Fitting a nanobody to the helices of a DUF4351 protein

The surface this nanobody covers is built from helices. One stretch presents phenylalanines interspersed with glycines and alanines, whose small size leaves room for a partner's side chains to come close. A second stretch adds aliphatic residues, with an aspartate and an arginine among them. The target is a DUF4351 domain-containing protein from Actinomycetes, and the sequence used may be just one domain of it.

Target: MSTVPPKYTGPFLGKAFREGFKEGFKEGFKKGQARALVAFLEARGLEVSERVRERITGCDDLDLLARWIRRAVTVESSEQLFG

Starting nanobody: QVQLQESGGGLVQPGGSLRLSCAASGRLFNVISTSWFRQAPGKEREFVAVAQIIINFTFYADSVQGRFTVSRDDAKNTVYLQMNSLKPEDTAVYYCAILDEDPSGSANVYWGQGTQVTVSS

Structure prediction before any mutation:
Amino acid sequence: MSTVPPKYTGPFLGKAFREGFKEGFKEGFKKGQARALVAFLEARGLEVSERVRERITGCDDLDLLARWIRRAVTVESSEQLFG
Amino acid sequence: QVQLQESGGGLVQPGGSLRLSCAASGRLFNVISTSWFRQAPGKEREFVAVAQIIINFTFYADSVQGRFTVSRDDAKNTVYLQMNSLKPEDTAVYYCAILDEDPSGSANVYWGQGTQVTVSS
Repeated sequence: MSTVPPKYTGPFLGKAFREGFKEGFKEGFKKGQARALVAFLEARGLEVSERVRERITGCDDLDLLARWIRRAVTVESSEQLFG
Repeated sequence: QVQLQESGGGLVQPGGSLRLSCAASGRLFNVISTSWFRQAPGKEREFVAVAQIIINFTFYADSVQGRFTVSRDDAKNTVYLQMNSLKPEDTAVYYCAILDEDPSGSANVYWGQGTQVTVSS
């Protein structure tokens, strides 16, 4: 695994570096979406317990995140995202 | 297949403004969110902003709140980042990303190639 900045894009850095770099982008993207979702639930006045916050921020499934974003408008409690 | 292309970067003095564009080519089906990230030399890529389109909510990193604005033009499949009151610490390569849900219900993330923004006197 590598965290070297993207300025190293030549062939001598190899596939493993590029694979690790892509994973870092996915993690940052997921965390950004999760932070925005939590902020939205709070803006709606819903309580976001530590357990709910951890579940949202720990999610590594883009399909689930997309589904939860859709539900966030209509749920009556933050726990209902997961149902 | 889907490709994102950023443009609008450049050299600007502190206090100046730039508008970045992110044009999508290829077919998007149901855009869930559009977002911007940036990466300065030697640093990790950091979150800048996200517009969660489907719920009409936009969220910004603290460091850019009040100075940056995300918008989009659906007809052109283009996302924008308006950057005002630019500071030297905003210097970075800026990347856009789109989260799209295809007709099968699968979520896909597409990334742009990046555009350089340099804020210096």

All structures and outcomes here come from a structural model, so they are plausible predictions that no experiment has checked. Residues are numbered sequentially along each chain, not by an antibody scheme.

At the start, the nanobody's framework residues F37, R45, F47 and W111 cover the target from F25 to G32. CDR2 lies against the target's A36, F40 and I69, while CDR3 reaches its F29, L62, D63 and R70. Each mutant is compared with the template, meaning the best design so far. Edits are always in the nanobody.

Q52I changes a CDR2 glutamine that hydrogen-bonds to the side chain and backbone of target Q33 and rests against A36 and I69. The edit is predicted to be tolerated, with no real gain, and the template stays. Isoleucine keeps only the A36 contact, which suggests that the glutamine's hydrogen bonds are dispensable.

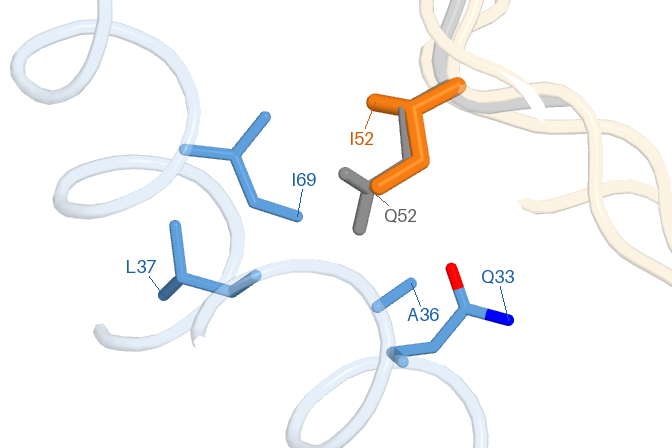
Q52I beside Q33, A36, L37 and I69, with the old side chain gray, the new one orange and target residues blue. These views use one predicted model apiece and draw its polar contacts as dashes; some don't hold up in repeat predictions, and the text doesn't count them.

Q52L/N108D replaces the same glutamine, along with a CDR3 asparagine that has no lasting contact with the target. This mutant is expected to be a much stronger binder and becomes the template. L52 touches both target A36 and I69, D108 grazes L62, and nanobody I32 and F47 pick up target A66 and R35. Leucine branches farther from the backbone than isoleucine and may bridge the helices better, although its effect cannot be separated from that of D108.

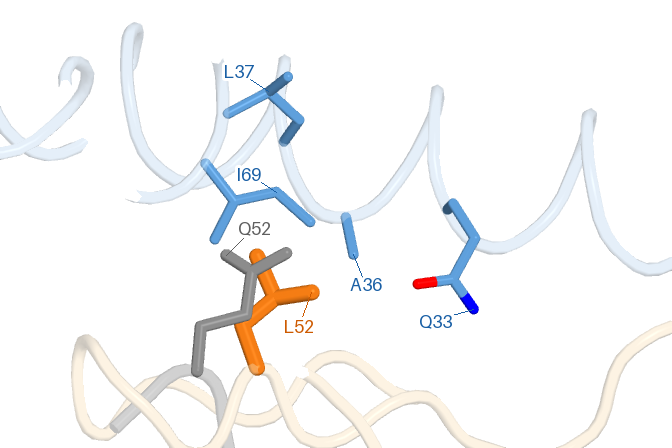
Q52L with target Q33, A36, L37 and I69.

In S33V/F57D, the serine being replaced hydrogen-bonds to target Q33, and the phenylalanine lies on A39 and F40. The pair is predicted to be severely damaging, and the model cannot place the mutant reliably. Valine has no hydroxyl to offer, and aspartate brings charge to a nonpolar patch, so either could be responsible.

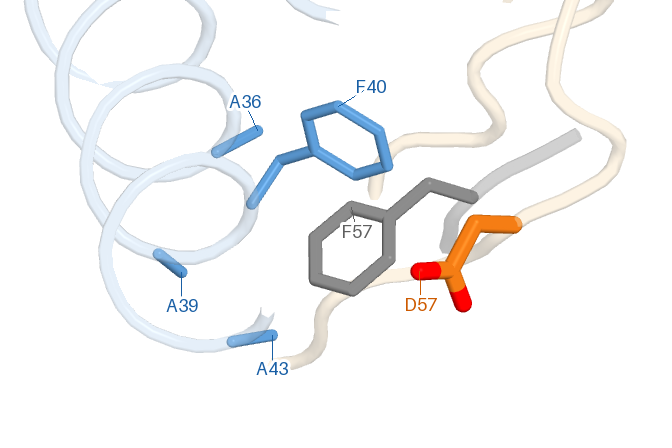
F57D laid onto the template's pose, near target A36, A39, F40 and A43.

N30L/L52F alters an asparagine that only brushes target R70 and the leucine spanning A36 and I69. A weaker binder is expected. L30 remains peripheral, while F52 adds contacts with target Q33 and L37. However, nanobody V50 loses target G32 and A36, and F47 loses R35, so the larger ring may be propping its neighbors away from the helix.

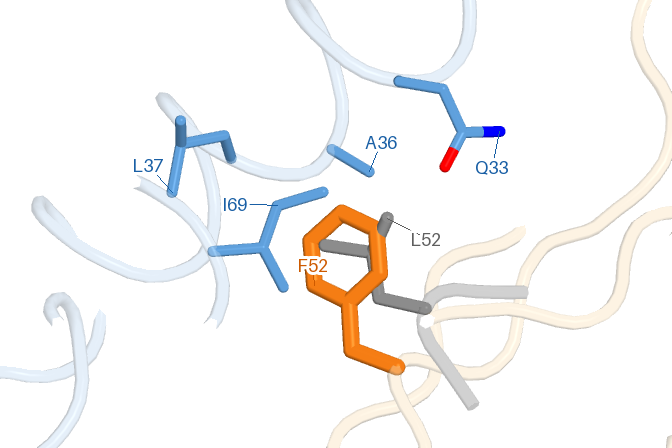
L52F among target Q33, A36, L37 and I69.

I32L/A107P edits an isoleucine resting on target A66 and I69, and an alanine that touches L62 and hydrogen-bonds through its backbone to D63. The prediction is that this is highly damaging. L32 no longer reaches I69, and P107 sits against L62, D63 and A66 without the hydrogen bond. Proline has no backbone NH to donate, which may explain part of the loss.

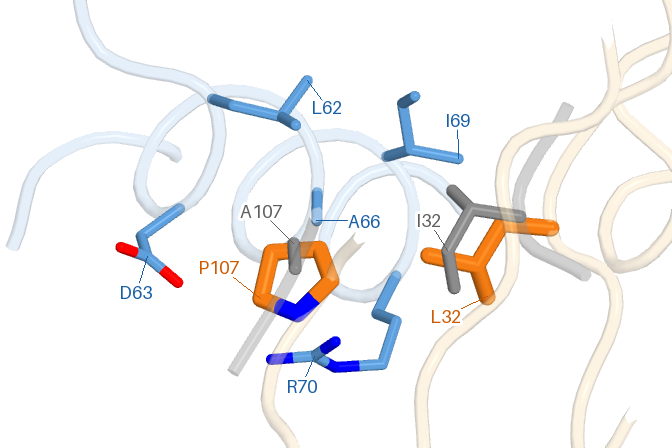
A107P and I32L with target L62, D63, A66, I69 and R70.

V109A shortens a CDR3 valine that touches target F29 and L62. The edit is predicted to be advantageous, and this mutant is the new template. Alanine keeps only F29, and nanobody R45 loses a hydrogen bond to the backbone of target G24. The contacts do not explain the gain, though a smaller side chain may let the loop settle more comfortably.

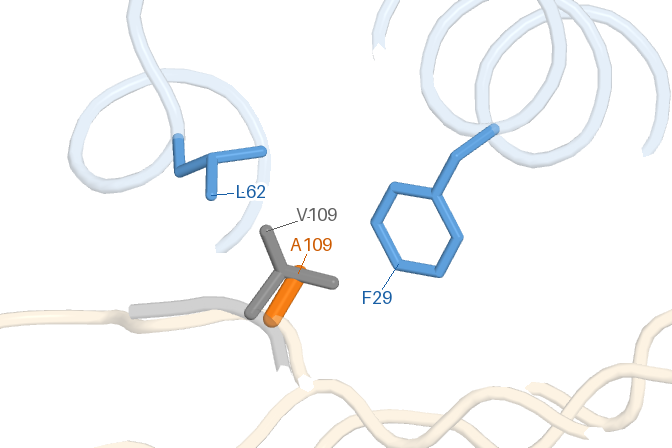
V109A next to target F29 and L62.

F57N/F59H/D108E/A109P changes the CDR2 phenylalanines that together cover target R35, A36, A39 and F40, the aspartate grazing L62, and the alanine on F29. The result is expected to be a far weaker binder. N57 keeps only F40 and H59 only A36, E108 finds no stable partner, and P109 trades F29 for L62. Thinner nonpolar cover on the helix is one likely cause.

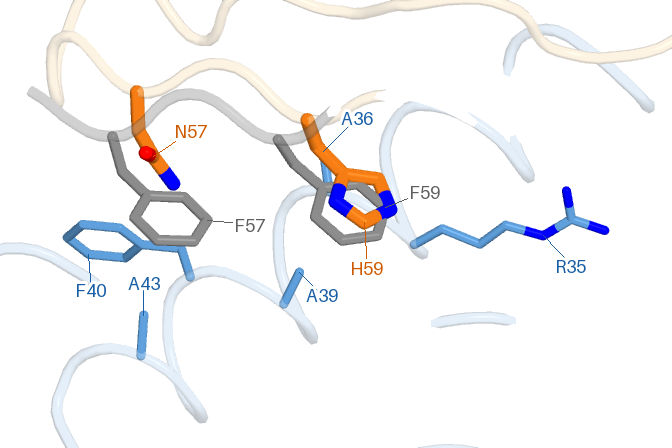
F59H and F57N along target R35, A36, A39, F40 and A43.

V50H/I54R/L99Y/A107R involves a valine on target G32, Q33 and A36, an isoleucine on I69 and R70, a leucine on F29 and L62, and the alanine bonded to D63. Together these edits are predicted to be very damaging. The nanobody shifts, and H50 exchanges A36 for F29. Y99 hydrogen-bonds to target D63 and R107 forms a salt bridge with it, but both new arginines lie near target R70, and R107 is also near R67. Charge repulsion may outweigh the added bonds.

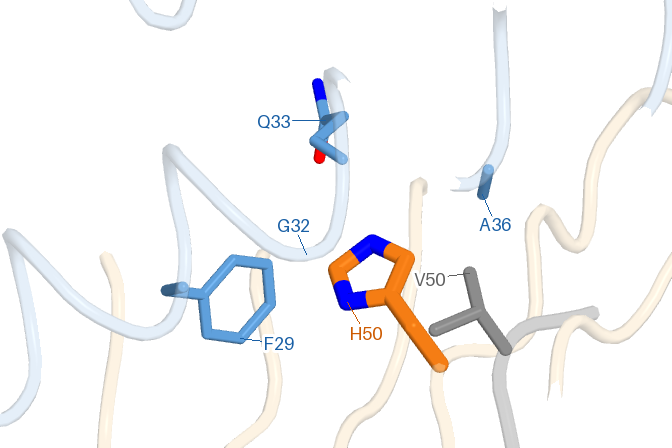
V50H with target F29, G32, Q33 and A36.

L52M/E101L/A107P/A109V replaces the leucine on target A36 and I69, a glutamate salt-bridged to R70, and the alanines at L62/D63 and at F29. Predicted binding is much weaker. In a shifted pose, M52 adds Q33 and V109 stays on F29, but L101 merely leans on R70 and P107 again lacks the bond to D63. Losing these polar anchors is a plausible cause.

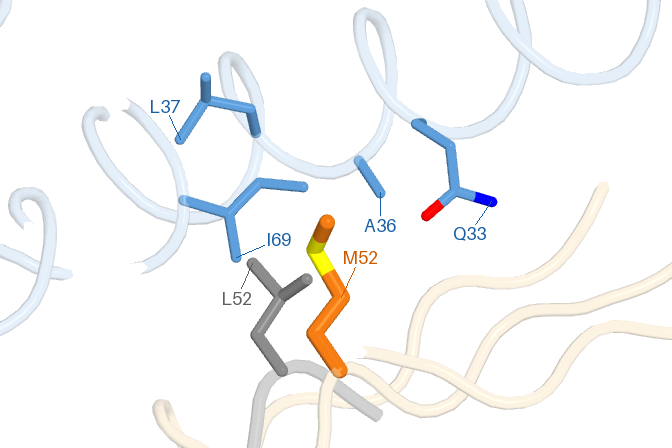
L52M beside target Q33, A36, L37 and I69.

L52N/I55M changes that leucine again, together with an isoleucine nestled against target F40, I69 and V73. This combination is predicted to do heavy damage. N52 only skims Q33 and I69, M55 swaps V73 for L37, and the nanobody moves, taking its V50 off target G32 and A36. A short, polar side chain probably fills the space at position 52 poorly.

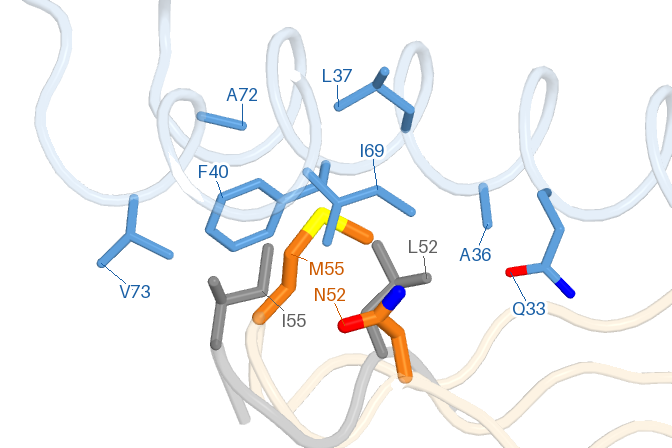
I55M and L52N with target Q33, A36, L37, F40, I69 and V73.

V50R/I54Q/F59V/G105S edits the valine over target G32, Q33 and A36, the isoleucine on I69 and R70, the phenylalanine along R35, A36 and A39, and a glycine at the fringe of D63. The mutant is expected to be a considerably weaker binder. R50 hydrogen-bonds to Q33 and to the backbone of F29 and G32, but Q54 keeps only R70 and V59 only A36, while S105 stays marginal. The pose changes, perhaps because arginine is too long for a spot so close to the helix.

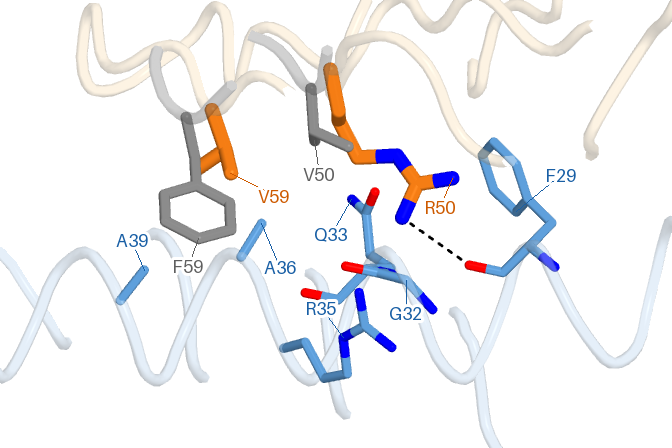
V50R and F59V against target F29, G32, Q33, R35, A36 and A39.

I54R/D108K puts positive charges in place of the isoleucine on target I69 and R70 and the aspartate near L62. Both together are predicted to be strongly damaging. R54 lies against the like-charged R70, K108 has no consistent contact, and nanobody I55 loses target I69 as the pose moves. Repulsion from R70 is a likely contributor, as in the earlier mutant carrying I54R.

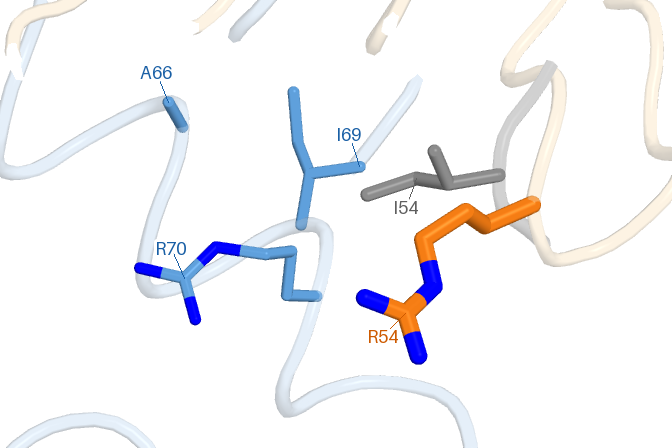
I54R near target A66, I69 and R70.

S33T/L99N swaps the serine bonded to target Q33 and the leucine on F29 and L62. This one is expected to be a weaker binder. T33 preserves the hydrogen bond, but nanobody S35 loses its own bond to Q33, I32 loses target I69, and N99 no longer reaches L62. Threonine may disturb its neighbors, or asparagine may be too small and polar for this patch.

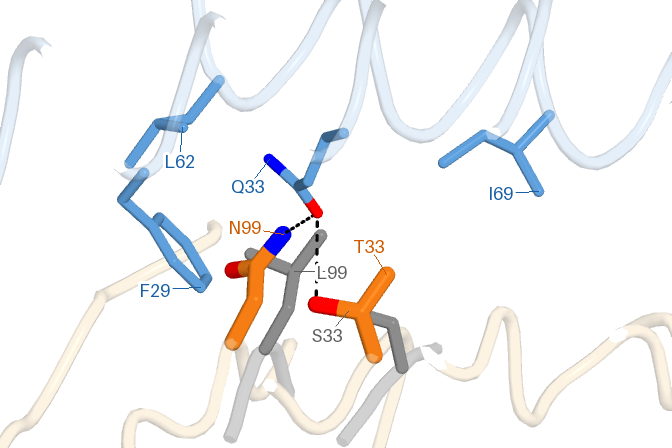
L99N and S33T with target F29, Q33, L62 and I69.

S33H/I54Y places rings where the serine meets target Q33 and the isoleucine meets I69 and R70. The pair is predicted to be very damaging. No trustworthy pose emerges, so crowding by the larger side chains is only a guess.

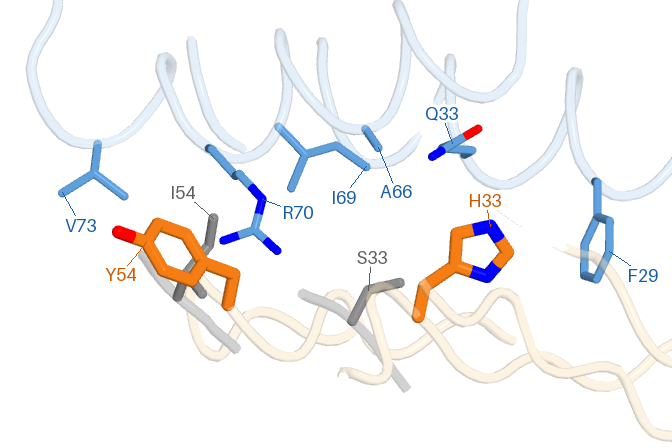
I54Y and S33H with target F29, Q33, A66, I69, R70 and V73.

S106F/A109V enlarges a serine that hardly reaches target D63 and the alanine on F29. The expectation is a weaker binder. F106 adds no real contact, V109 regains target L62, and the nanobody shifts. This agrees with the earlier preference for alanine at 109, though the phenylalanine may contribute.

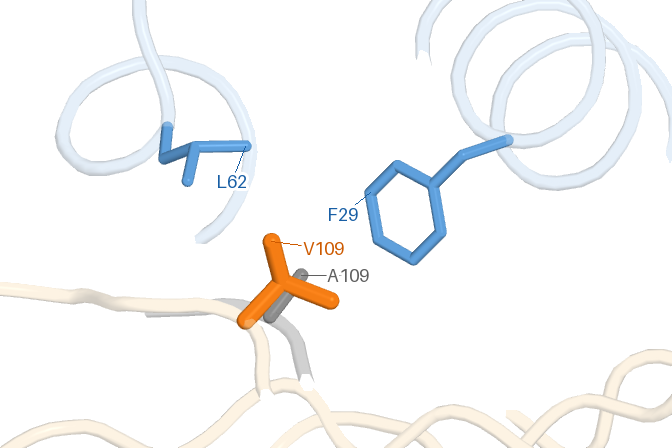
A109V beside target F29 and L62.

S35K/F59I/L99F/G105D changes another serine bonded to target Q33, the phenylalanine along R35, A36 and A39, the leucine on F29 and L62, and the glycine near D63. The set is predicted to be severely damaging, and the model finds no dependable arrangement. Lysine may not fit where serine did, and the new aspartate could repel D63, but neither idea is tested alone.

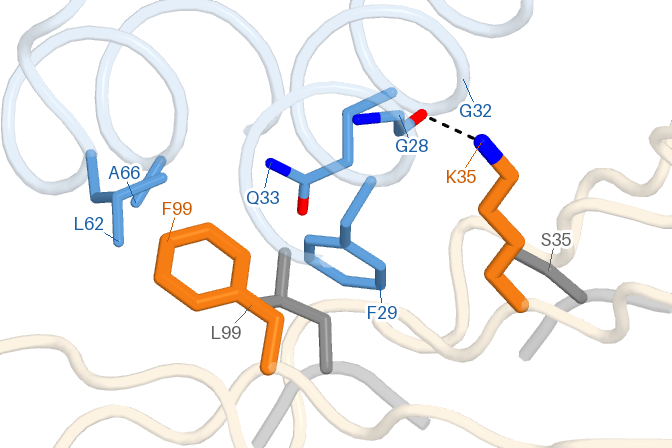
L99F and S35K with target G28, F29, G32, Q33, L62 and A66.

L52P/L99S removes two leucines, one on target A36 and I69 and the other on F29 and L62. A far weaker binder is expected, with a pose too uncertain to read. Both edits strip away nonpolar bulk, and proline may also distort CDR2.

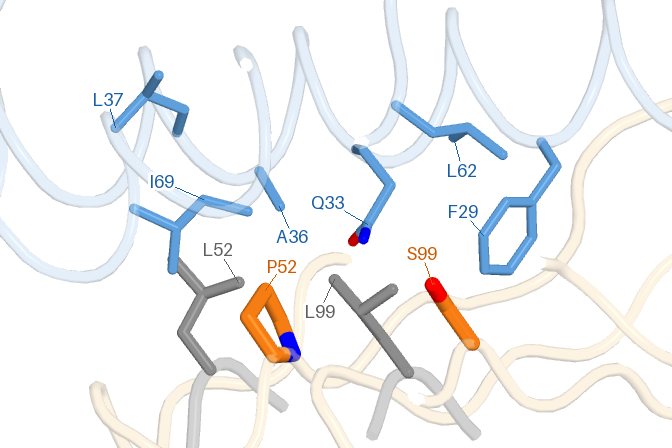
L52P and L99S with target F29, Q33, A36, L37, L62 and I69.

I32T/A97S introduces hydroxyls at the isoleucine on target A66 and I69 and at an alanine against F29. These modest substitutions are predicted to be highly damaging. The mutant cannot be positioned with confidence, perhaps because polar groups are costly to bury against such nonpolar partners.

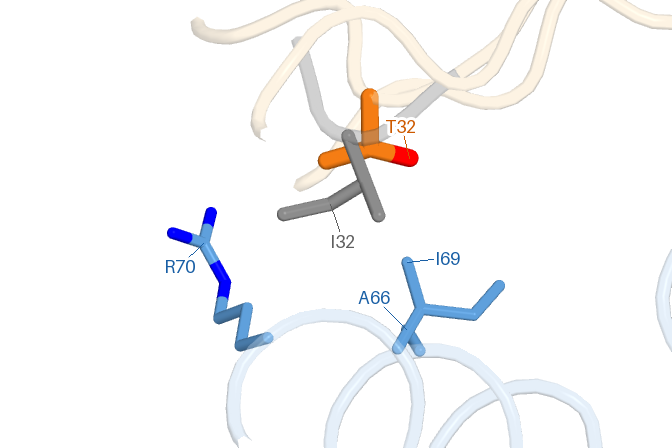
I32T near target A66, I69 and R70.

F59I/L99Y/S106R/A107S edits the phenylalanine along target R35, A36 and A39, the leucine on F29 and L62, the serine at the edge of D63, and the alanine that touches L62 and bonds to D63. The mutant is expected to be a stronger binder and becomes the template. Y99 extends over F29, L62, L65 and A66 and hydrogen-bonds to the backbone of L62 and A66. S107 keeps the backbone bond to D63 and adds bonds to its side chain and to the backbone of L62 and D63. I59 retains R35 and A36, while R106 remains peripheral. A better anchored CDR3 is the likely explanation, but no single edit can be credited, and both L99Y and F59I appeared earlier in mutants that fared badly.

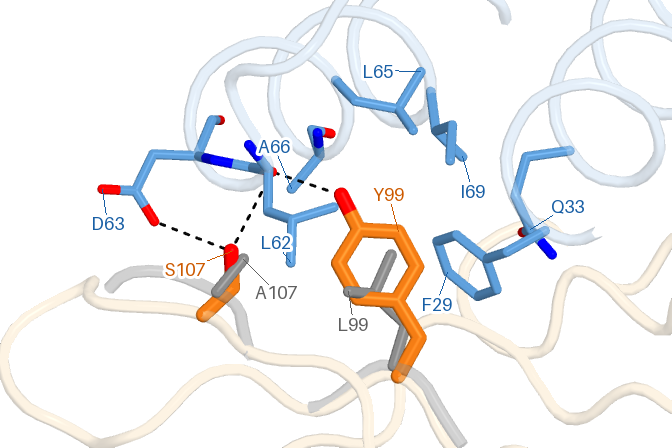
L99Y and A107S with target F29, Q33, L62, D63, L65, A66 and I69.

That mutant is the best design overall, carrying Q52L, F59I, L99Y, S106R, A107S, N108D and V109A. Its interface is modelled with confidence, and it is expected to be a much stronger binder than the starting nanobody.

Final nanobody: QVQLQESGGGLVQPGGSLRLSCAASGRLFNVISTSWFRQAPGKEREFVAVALIIINFTIYADSVQGRFTVSRDDAKNTVYLQMNSLKPEDTAVYYCAIYDEDPSGRSDAYWGQGTQVTVSS

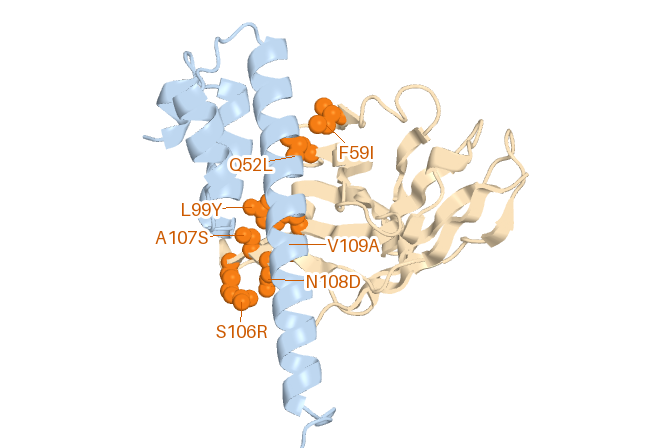
The final complex, with the target pale blue, the nanobody pale orange and side chains that differ from the start as orange spheres.

The predictions favor a binder that covers this target with well-fitted nonpolar side chains. Nanobody F37, F47, Y95 and W111 provide aromatic cover from target F21 to R35. Compact V50 sits over target G32 and A36, and leucine at 52 bridges A36 and I69. Nanobody I54, I55 and F57 cover the patch formed by target F40, I69 and V73, with I32 on A66. Around target F29, the favored arrangement is alanine at 97 and 109 and a large side chain at 99, ending here in a tyrosine that also bonds to the target's backbone.

The favored polar contacts are specific: small serines at 33 and 35 for target Q33, glutamate at 101 for R70, and a small residue at 107 whose backbone can bond to D63. The predictions argue against positive charge beside target R70, proline at 107, bulky residues at 50, and polar replacements on the nonpolar patches, although these warnings come from combined edits. Extra contacts alone are not enough, since several mutants gain them while their neighbors lose hold of the helices.